# Substitutions in a minibinder against a Campylobacter winged helix-turn-helix protein

The target is a winged helix-turn-helix domain-containing protein from Campylobacter.

Target sequence: MFSIFWIYQNWLTLLRRGIQAGNDSKTFCVDKQRRTILKNGETIALTKAEFDIFIYLYEKEGIVVSREDILLNLGQAKFQSGLKSIDVAIGRLRQKIGDDPKNPHFIHPVRGIGYKFINA

Starting binder sequence: MSEIERKALEIYEILKKKYENHPEIPLDVELISDPEDDRYYIVLEDKEGDYLILAINKETGKIWFDWSSDKMNEIEKIVEKIAKKVLGQ

The predicted pose of the binder on its target:
């Protein structure tokens, strides 16, 4: 008869294996404790605003996030010029992560709506 | 005021005049500068939210662009020529 502790530990192992497999196939990883991101294992230095935007998009991978949603959820105090401040912060973020506006790989502008992050 | 700041303001004024009341492609033009940021940003945006960003390094004057869609590709070429002329590049 399996103990509840053994069953719980096995379940945690399966969850970790699934999370680890997804992260191993992805370009970006996040260290929330240190507030850093890694691209192919190398740390990228971000400002507070850039990191907050990255995490917001990262956790919603594959989903289009509106500029208005970013502004509302991350606070208008950080983005004094409103939506244009969001676009500026995204532009700086894209430059730092090695994105190219002519051929975006990670943060894709979606015309008239917002942005989508792909961790390829 | 630094030389690069004066030139960034000059570029901003030129672009604002050019696009604010443009008969075919009106763009809202805004200059954004944070004292803690190493760049000036000039953002050109249409009514649909498509945008072009020109960034100018405060120390070197080196320029960089970002934009939302292919609509801005041709505008970027025009803005780049204007910016480089004012910056002496």
């Amino acid at each position: 008869m399996f103990s509840i502790f053994w069953i719980y530990q096995n379940w945690l192992t399966l969850l970790r294996r699934g999370i680890q497999a997804g992260n191993d196939s992805k370009t970006f990883c996040v260290d929330k404790q240190r507030r850093t991101i890694l691209k192919n294992g190398e740390t990228i230095a971000l400002t507070k605003a850039e990191f907050d935007i990255f995490i917001y998009l990262y956790e919603k991978e594959g989903i289009v996030v509106s500029r208005e949603d970013i502004l509302l959820n991350l606070g208008q105090a950080k983005f004094q010029s409103g939506l244009k401040s969001i676009d500026v912060a995204i532009g700086r973020l894209r430059q730092k992560i090695g994105d190219d506006p002519k051929n975006p790989h990670f943060i894709h502008p979606v015309r008239g709506i917002g942005y989508k992050f792909i961790n390829a | 005021m630094s030389e690069i700041e004066r030139k960034a303001l000059e570029i901003y004024e030129i672009l604002k005049k050019k696009y604010e009341n443009h008969p075919e492609i009106p763009l809202d033009v805004e200059l954004i500068s944070d004292p803690e940021d190493d760049r000036y940003y000039i953002v050109l945006e249409d009514k649909e939210g498509d945008y072009l960003i020109l960034a100018i390094n405060k120390e070197t004057g080196k320029i960089w662009f970002d934009w939302s869609s292919d609509k801005m590709n041709e505008i970027e070429k025009i803005v780049e020529k204007i910016a480089k002329k004012v910056l002496g590049q």

All structures and binding outcomes described here come from computation, and none has been measured.

## Trial 1: E30I/I32V/D38Q/Y41I

Substituting E30I/I32V/D38Q/Y41I in the binder is predicted to be deleterious. In the starting design, E30 and I32 on the first strand lie against target K84, with E30 forming a salt bridge. Loop residue D38 pairs with target R92, while Y41 on the second strand hydrogen-bonds to that arginine and covers target V88. The variant cannot be placed reliably, perhaps because two acids and a hydroxyl are removed together from a basic surface. The starting design remains the parent sequence, the best so far and the basis for the next trial.

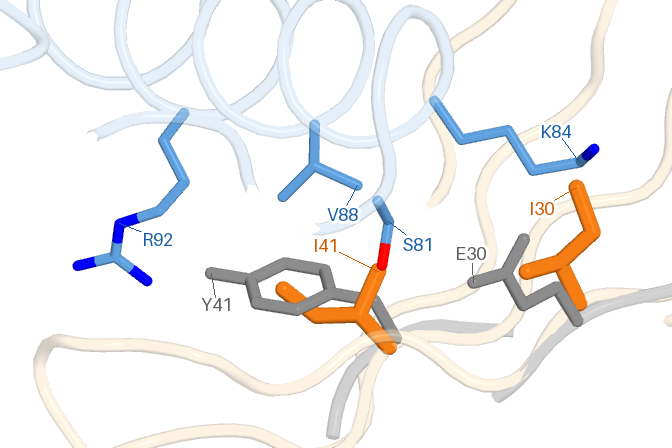
Y41I and E30I overlaid on the earlier pose near target S81, K84, V88 and R92, with old side chains gray, new ones orange and target residues blue. Dashes in these pictures mark polar contacts in a single prediction; the text counts only contacts that most of the models share.

## Trial 2: E48Y/W67M

With E48Y/W67M, predicted affinity increases. Binder loop position 48 trades a salt bridge with target R111 for packing against it, as aromatic rings often do with arginine. On the fourth strand, M67 keeps the tryptophan's contacts with target P101 and K102 and adds a backbone hydrogen bond to target R94. Binder E76 gains a salt bridge to target K102, although binder D38 loses its bridge to target R92. The slimmer methionine may let this edge settle closer, but either substitution could be responsible. Both enter the parent sequence.

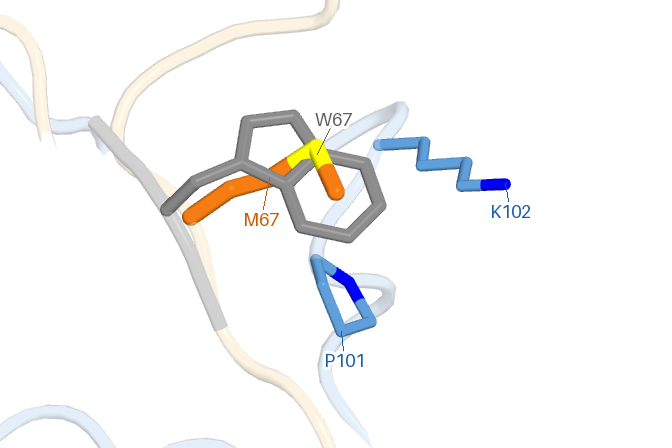
W67M beside target P101 and K102.

## Trial 3: K17E/V43L

K17E/V43L is predicted to diminish binding sharply. Binder K17, in the first helix, has no persistent contact with the target, while V43 on the second strand touches target K84. No dependable complex emerges, and the old contacts do not reveal which substitution is at fault. The parent sequence stands.

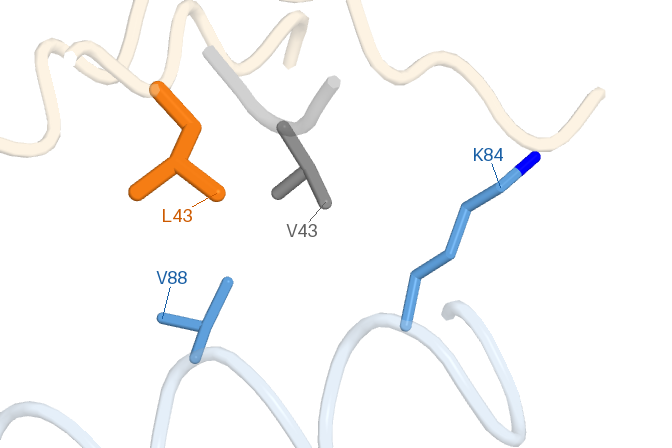
V43L near target K84 and V88.

## Trial 4: E30L/Y48E

Predicted affinity decreases steeply with E30L/Y48E, and the binder's placement becomes uncertain. Leucine could offer packing to target K84 but cannot replace the salt bridge from binder E30. Y48E withdraws the ring from target R111 and restores the starting residue. Both likely cost something, and neither is kept.

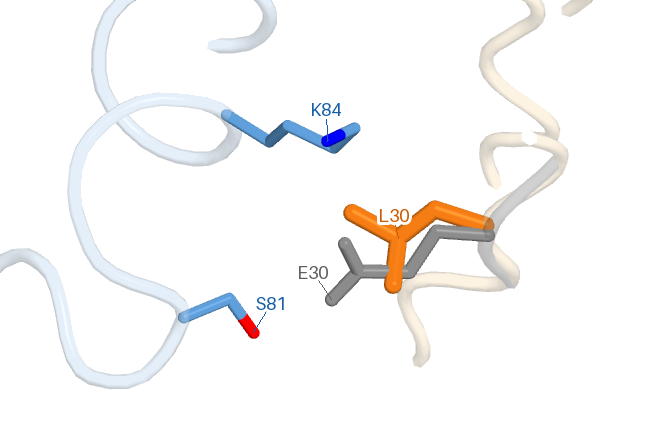
E30L overlaid on the earlier pose, with target S81 and K84.

## Trial 5: I32T/Y48T/I53Y/M67K

I32T/Y48T/I53Y/M67K is predicted to be strongly deleterious. The threonines shrink the binder side chains that meet target S81 and K84 (I32) and target R111 (Y48). On the third strand, a bulky tyrosine replaces I53 against target D87 and V88, and M67K puts a positive charge beside target K102. Crowding and repulsion are plausible causes, but no reliable pose is available to check. The variant is dropped.

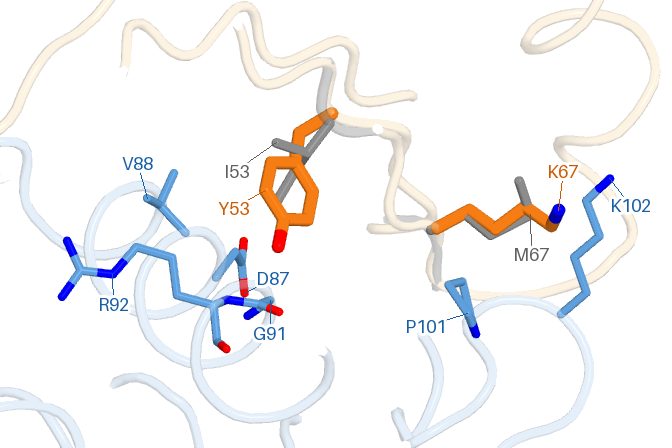
I53Y and M67K overlaid on the earlier pose, near target D87, V88, P101 and K102.

## Trial 6: F65L/E76K

The pair F65L/E76K is predicted to diminish binding greatly, leaving no trustworthy pose. Binder F65 only grazes target P101, though it may support the binder's own fold. E76K, in the second helix, turns a salt bridge with target K102 into a likely repulsion. The parent sequence is unchanged.

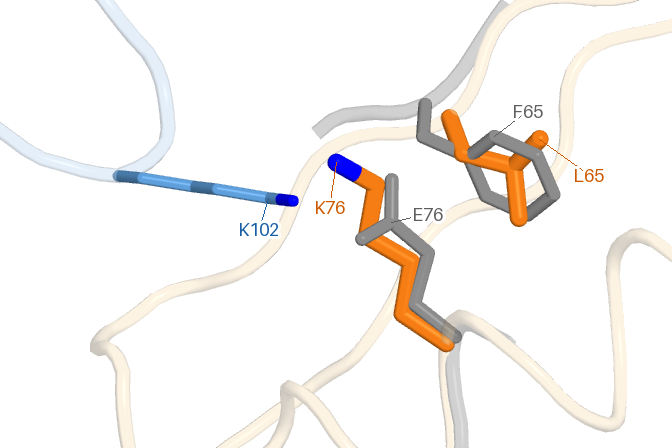
E76K and F65L overlaid on the earlier pose, with target K102.

## Trial 7: Y51H/N73D

Y51H/N73D is predicted to boost binding. On the binder's third strand, H51 still rests against target D87 but gives up the tyrosine's hydrogen bond to target Y115. In the second helix, D73 converts simple contact with target K102 into a salt bridge. Binder E30 also gains a hydrogen bond to target S81, and binder K71 now lies against target R111. A second acid near the target lysine is an appealing explanation, though the histidine may contribute. This variant becomes the parent sequence.

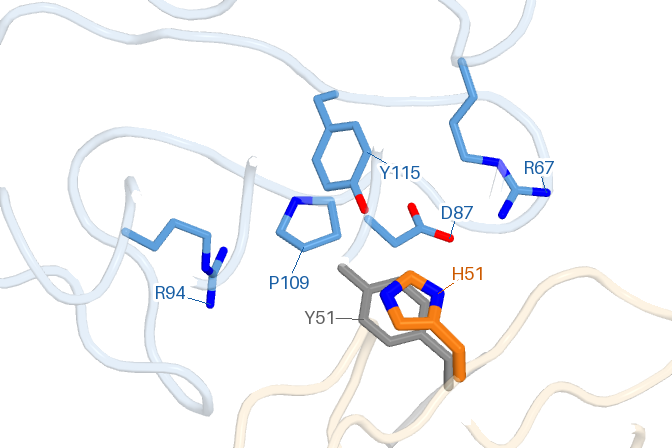
Y51H among target R67, D87, R94, P109 and Y115.

## Trial 8: D28E/Y41Q/W64S/S68W

For D28E/Y41Q/W64S/S68W, predicted affinity decreases markedly. Binder E28 preserves the salt bridge to target K84 and adds packing, but Q41 keeps only target V88 and loses R92. On the fourth strand, S64 makes neither of the tryptophan's contacts with target G91 and Q95. The new loop tryptophan, W68, finds no lasting partner, and binder D73 loses its bridge to target K102. Reduced coverage of the target helix probably contributes. Nothing is carried forward.

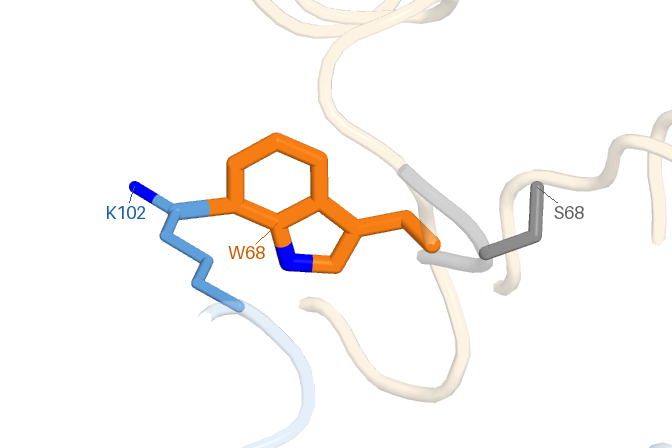
S68W near target K102, with the old binder overlaid on the new pose.

## Trial 9: D28E/Y48R/D50K/I53M

D28E/Y48R/D50K/I53M is predicted to be highly deleterious, and the complex is poorly defined. Binder Y48 and D50 both contact target R111, the latter through a salt bridge, so making both basic likely repels it. The changes facing target K84 (D28E) and target D87 and V88 (I53M) are chemically milder, but cannot be judged separately. The parent sequence stays.

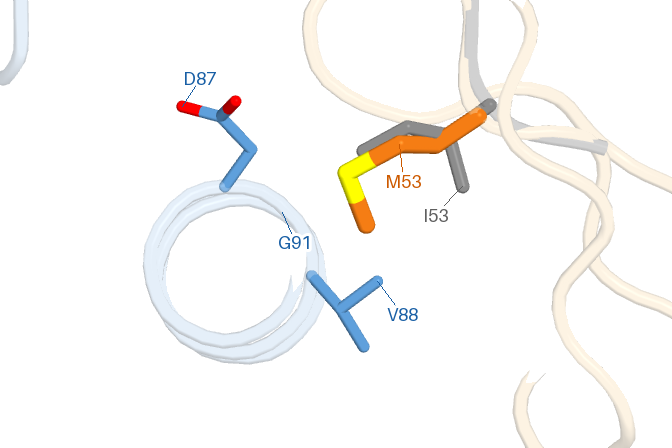
I53M overlaid on the earlier pose, with target D87, V88 and G91.

## Trial 10: D37E/Y41I

D37E/Y41I is predicted to diminish binding. In the binder loop, E37 retains the salt bridge to target R92 but no longer lies against it, and the smaller I41 reaches only target V88. Binder R39 moves against target R92, bringing like charges together, while binder I32 loses target S81 and K84. The fit appears looser, and the pair is not kept.

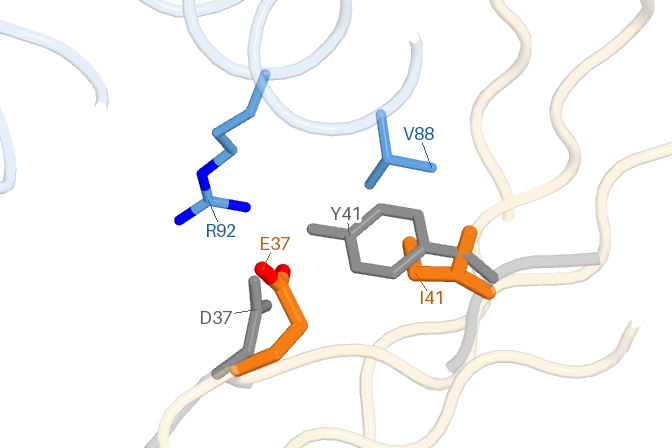
Y41I and D37E beside target V88 and R92.

## Trial 11: Y41K/I53W/W64H/S68F

A large decrease in predicted affinity follows Y41K/I53W/W64H/S68F. Binder K41 brings positive charge toward target R92, W53 adds bulk at target D87 and V88, and H64 offers less surface to target G91 and Q95. F68 enlarges a residue that only brushes target P109. With the pose unresolved, any of these could be responsible, and all are discarded.

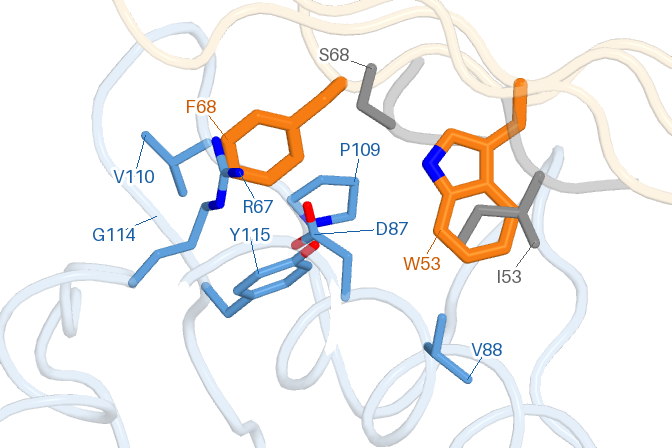
S68F and I53W near target D87, V88, P109 and Y115.

## Trial 12: E30R/K71F

E30R/K71F is predicted to be very deleterious. Binder R30 still touches target K84 but loses both the salt bridge and the hydrogen bond to target S81. F71, in the second helix, removes a like-charge pairing with target R111 yet hardly reaches it. Binder Y48 and D73 also lose, respectively, contact with target R111 and the bridge to target K102. The charge reversal likely outweighs any relief, and the parent sequence is retained.

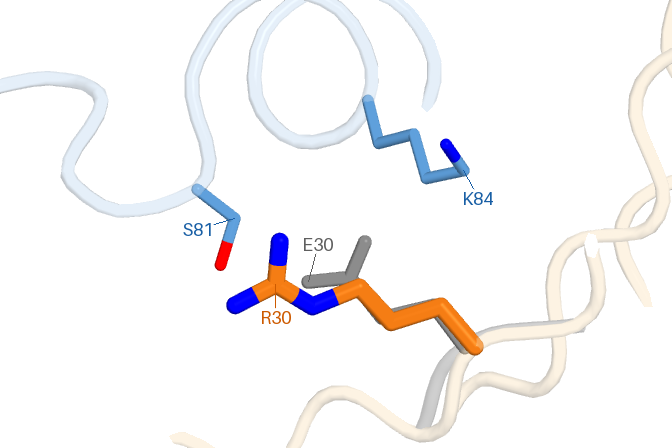
E30R beside target S81 and K84.

## Trial 13: D66W/K71S

Predicted affinity decreases with D66W/K71S. On the binder's fourth strand, W66 spreads over target G91, R92, Q95 and P101 and hydrogen-bonds to the G91 backbone. However, the aspartate's salt bridge to target R94 disappears, binder W64 loses target G91, and binder S71 falls out of contact with target R111. Broader contact apparently fails to repay these losses, so the pair is set aside.

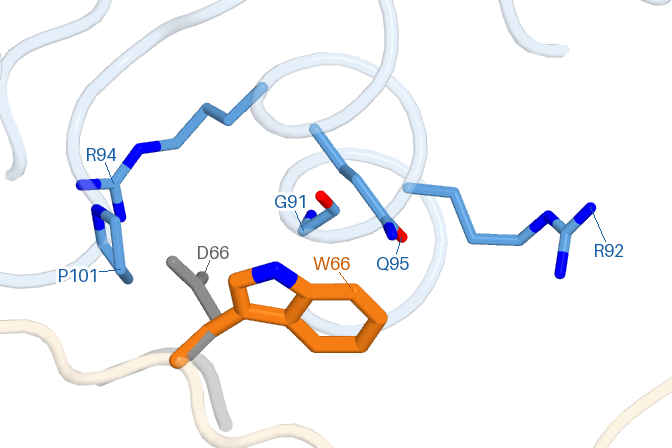
D66W among target G91, R92, R94, Q95 and P101.

## Trial 14: D50S/D66G

D50S/D66G is predicted to diminish binding severely, with no credible pose. It removes the binder's salt bridges to target R111 and R94, respectively, and glycine may also destabilize the fourth strand. The result suggests that at least one of these aspartates is important. Both stay in the parent sequence.

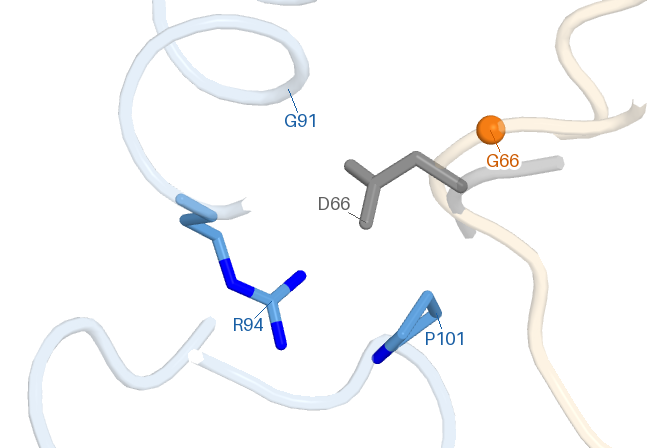
D66G near target G91, R94 and P101.

## Trial 15: D46S/Y48E/H51Y/M67R

With D46S/Y48E/H51Y/M67R, predicted affinity decreases greatly. Binder D46 has no regular target partner. Y48E and H51Y restore the starting residues facing target R111 and D87, while M67R places a positive charge near target K102. The binder cannot be positioned with confidence, so repulsion is only one possible cause. The variant is not retained.

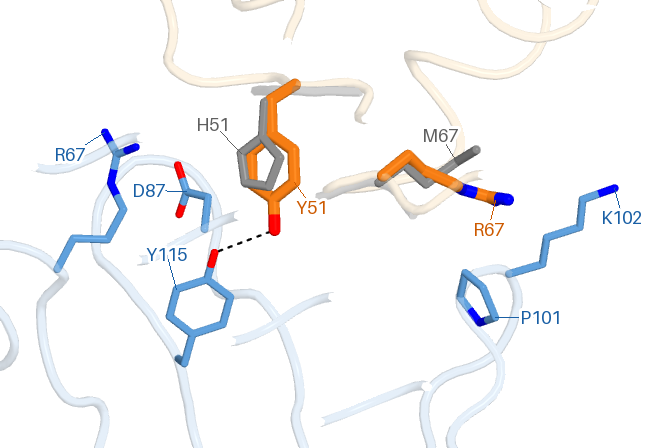
M67R and H51Y near target D87, P101, K102 and Y115.

## Trial 16: D37E/R39H/Y41I/V43L

D37E/R39H/Y41I/V43L is predicted to be beneficial. Binder E37 both lies against target R92 and forms a salt bridge with it, I41 covers target V88 and R92, and L43 keeps contact with target K84. Binder H39 gives up the arginine's hydrogen bond to target Q95 and only skims R92, which binder W64 now reaches. Binder E30 and I32 lose some contact around target S81 and K84.

Trial 10 makes D37E/Y41I on the same parent sequence, so adding R39H/V43L is what reverses the outcome. Removing a positive charge near target R92 may let the neighboring side chains settle, although L43 could also help despite appearing in the unfavorable trial 3. All four join the parent sequence.

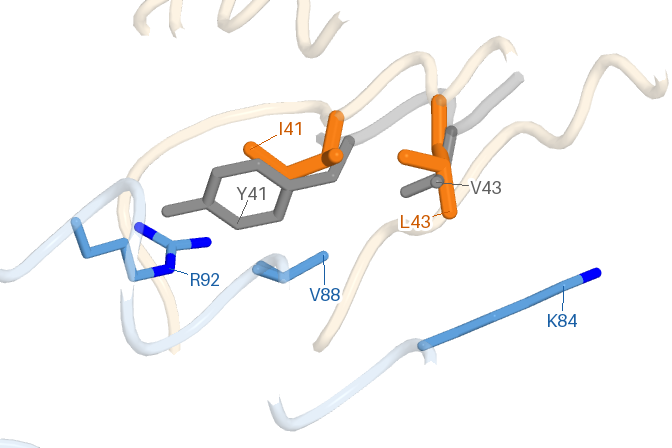
Y41I and V43L beside target K84, V88 and R92.

## Trial 17: E37D/H39D/H51F/M67R

E37D/H39D/H51F/M67R is predicted to diminish binding substantially. Binder D37 keeps its bridge to target R92 but sits near the like-charged target E50. Binder D39 still only skims target R92, and F51 still meets target D87. The binder's new R67 hydrogen-bonds to the backbone of target P101 but lies against the positive target K102. Binder D50 loses packing with target R111, while binder D34 and E45 gain bridges to target K78 and K84. The new like-charge pairings may outweigh those gains, though the contacts do not fully explain so large a drop. The parent sequence stands.

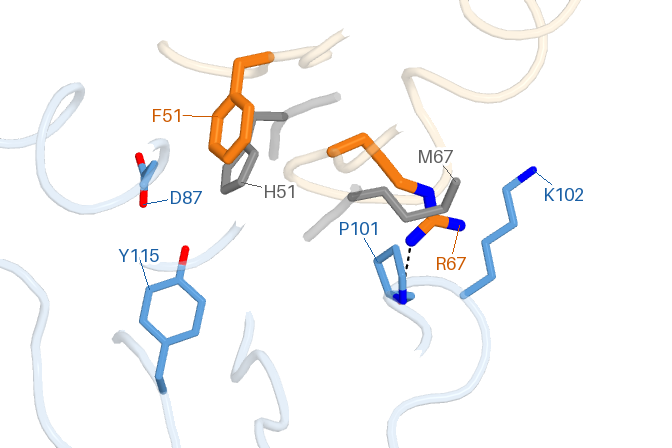
M67R and H51F near target D87, P101, K102 and Y115.

## Trial 18: E45I/W64N

The substitutions E45I/W64N are predicted to be strongly deleterious, and no reliable complex forms. On the binder's second strand, E45I removes a like-charge approach to target D87 but also the salt bridge to target R67. Asparagine is probably too small to replace binder W64 across target G91, R92 and Q95. Neither is adopted.

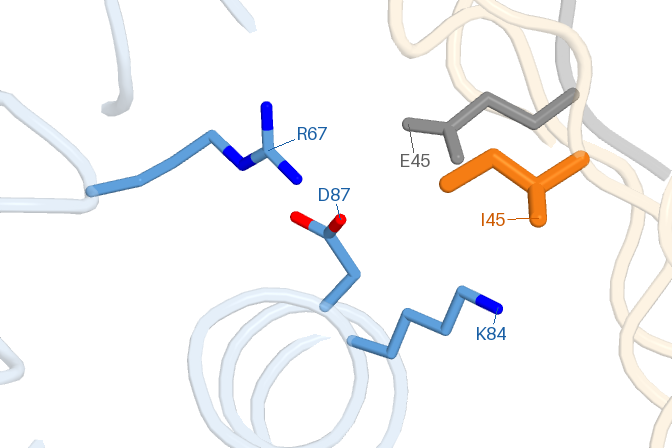
E45I near target R67, K84 and D87.

## Trial 19: E37R/W64Q/D66R/S68I

Predicted affinity decreases sharply for E37R/W64Q/D66R/S68I. Arginines replace the binder acids that pair with target R92 and R94, Q64 removes the broad ring from the target helix, and I68 alters a marginal contact with target P109. The pose is uncertain, plausibly through both repulsion and lost packing. The parent sequence is kept.

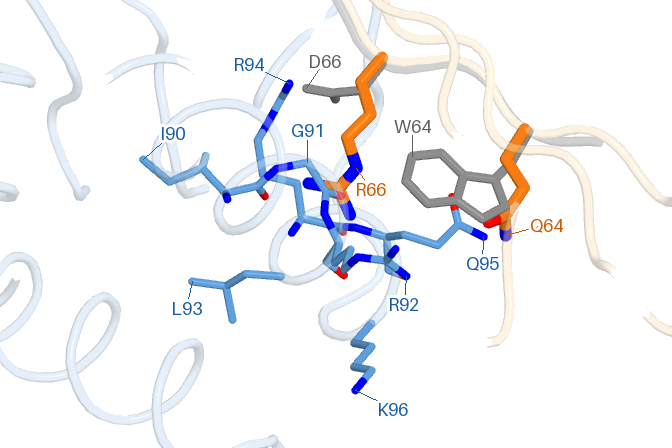
D66R and W64Q overlaid on the earlier pose, near target G91, R92, R94 and Q95.

## The resulting design

The best design comes from trial 16 and carries D37E/R39H/Y41I/V43L/E48Y/Y51H/W67M/N73D. Its interface is modelled with confidence, and its predicted binding is far better than that of the starting design.

Final binder sequence: MSEIERKALEIYEILKKKYENHPEIPLDVELISDPEEDHYIILLEDKYGDHLILAINKETGKIWFDMSSDKMDEIEKIVEKIAKKVLGQ

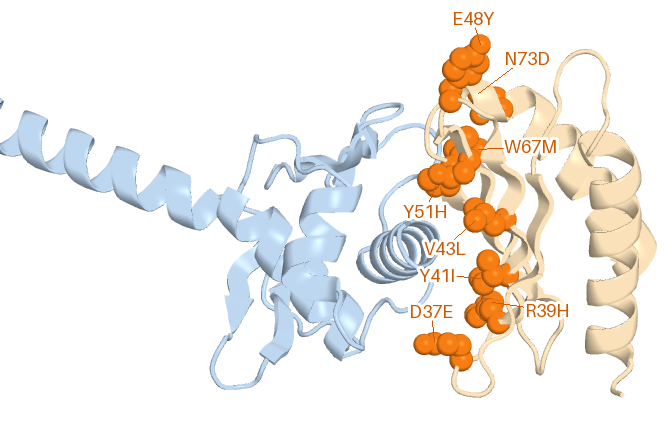
The whole final complex, with the target pale blue, the binder pale orange and side chains that differ from the start as orange spheres.

## What this target wants from a binder

The predictions favor acids facing the target's many basic residues. Binder D28 and E30 pair with target K84, E37 and D38 with R92, E45 with R67, D50 with R111, and D66 with R94. Binder E76 bridges to target K102, with D73 alongside. Not every acid is needed, since an improving variant replaces binder E48 with tyrosine.

Between these charges, the predictions favor uncharged side chains of suitable size. Binder W64 covers target G91, R92 and Q95, and every variant that shrinks it fares worse. Binder I41 meets target V88 and R92, L43 meets K84, H51 meets D87, and M67 meets P101 and K102. I41 is favored only in the variant that also carries H39 and L43.

The predictions disfavor variants that remove or reverse the acids at binder positions 30, 37, 38, 45, 50, 66 or 76. The same holds for those that put lysine or arginine at 41, 48 or 67, replace I53, or enlarge S68. Every trial changes several residues at once, so these preferences are inferred from combinations.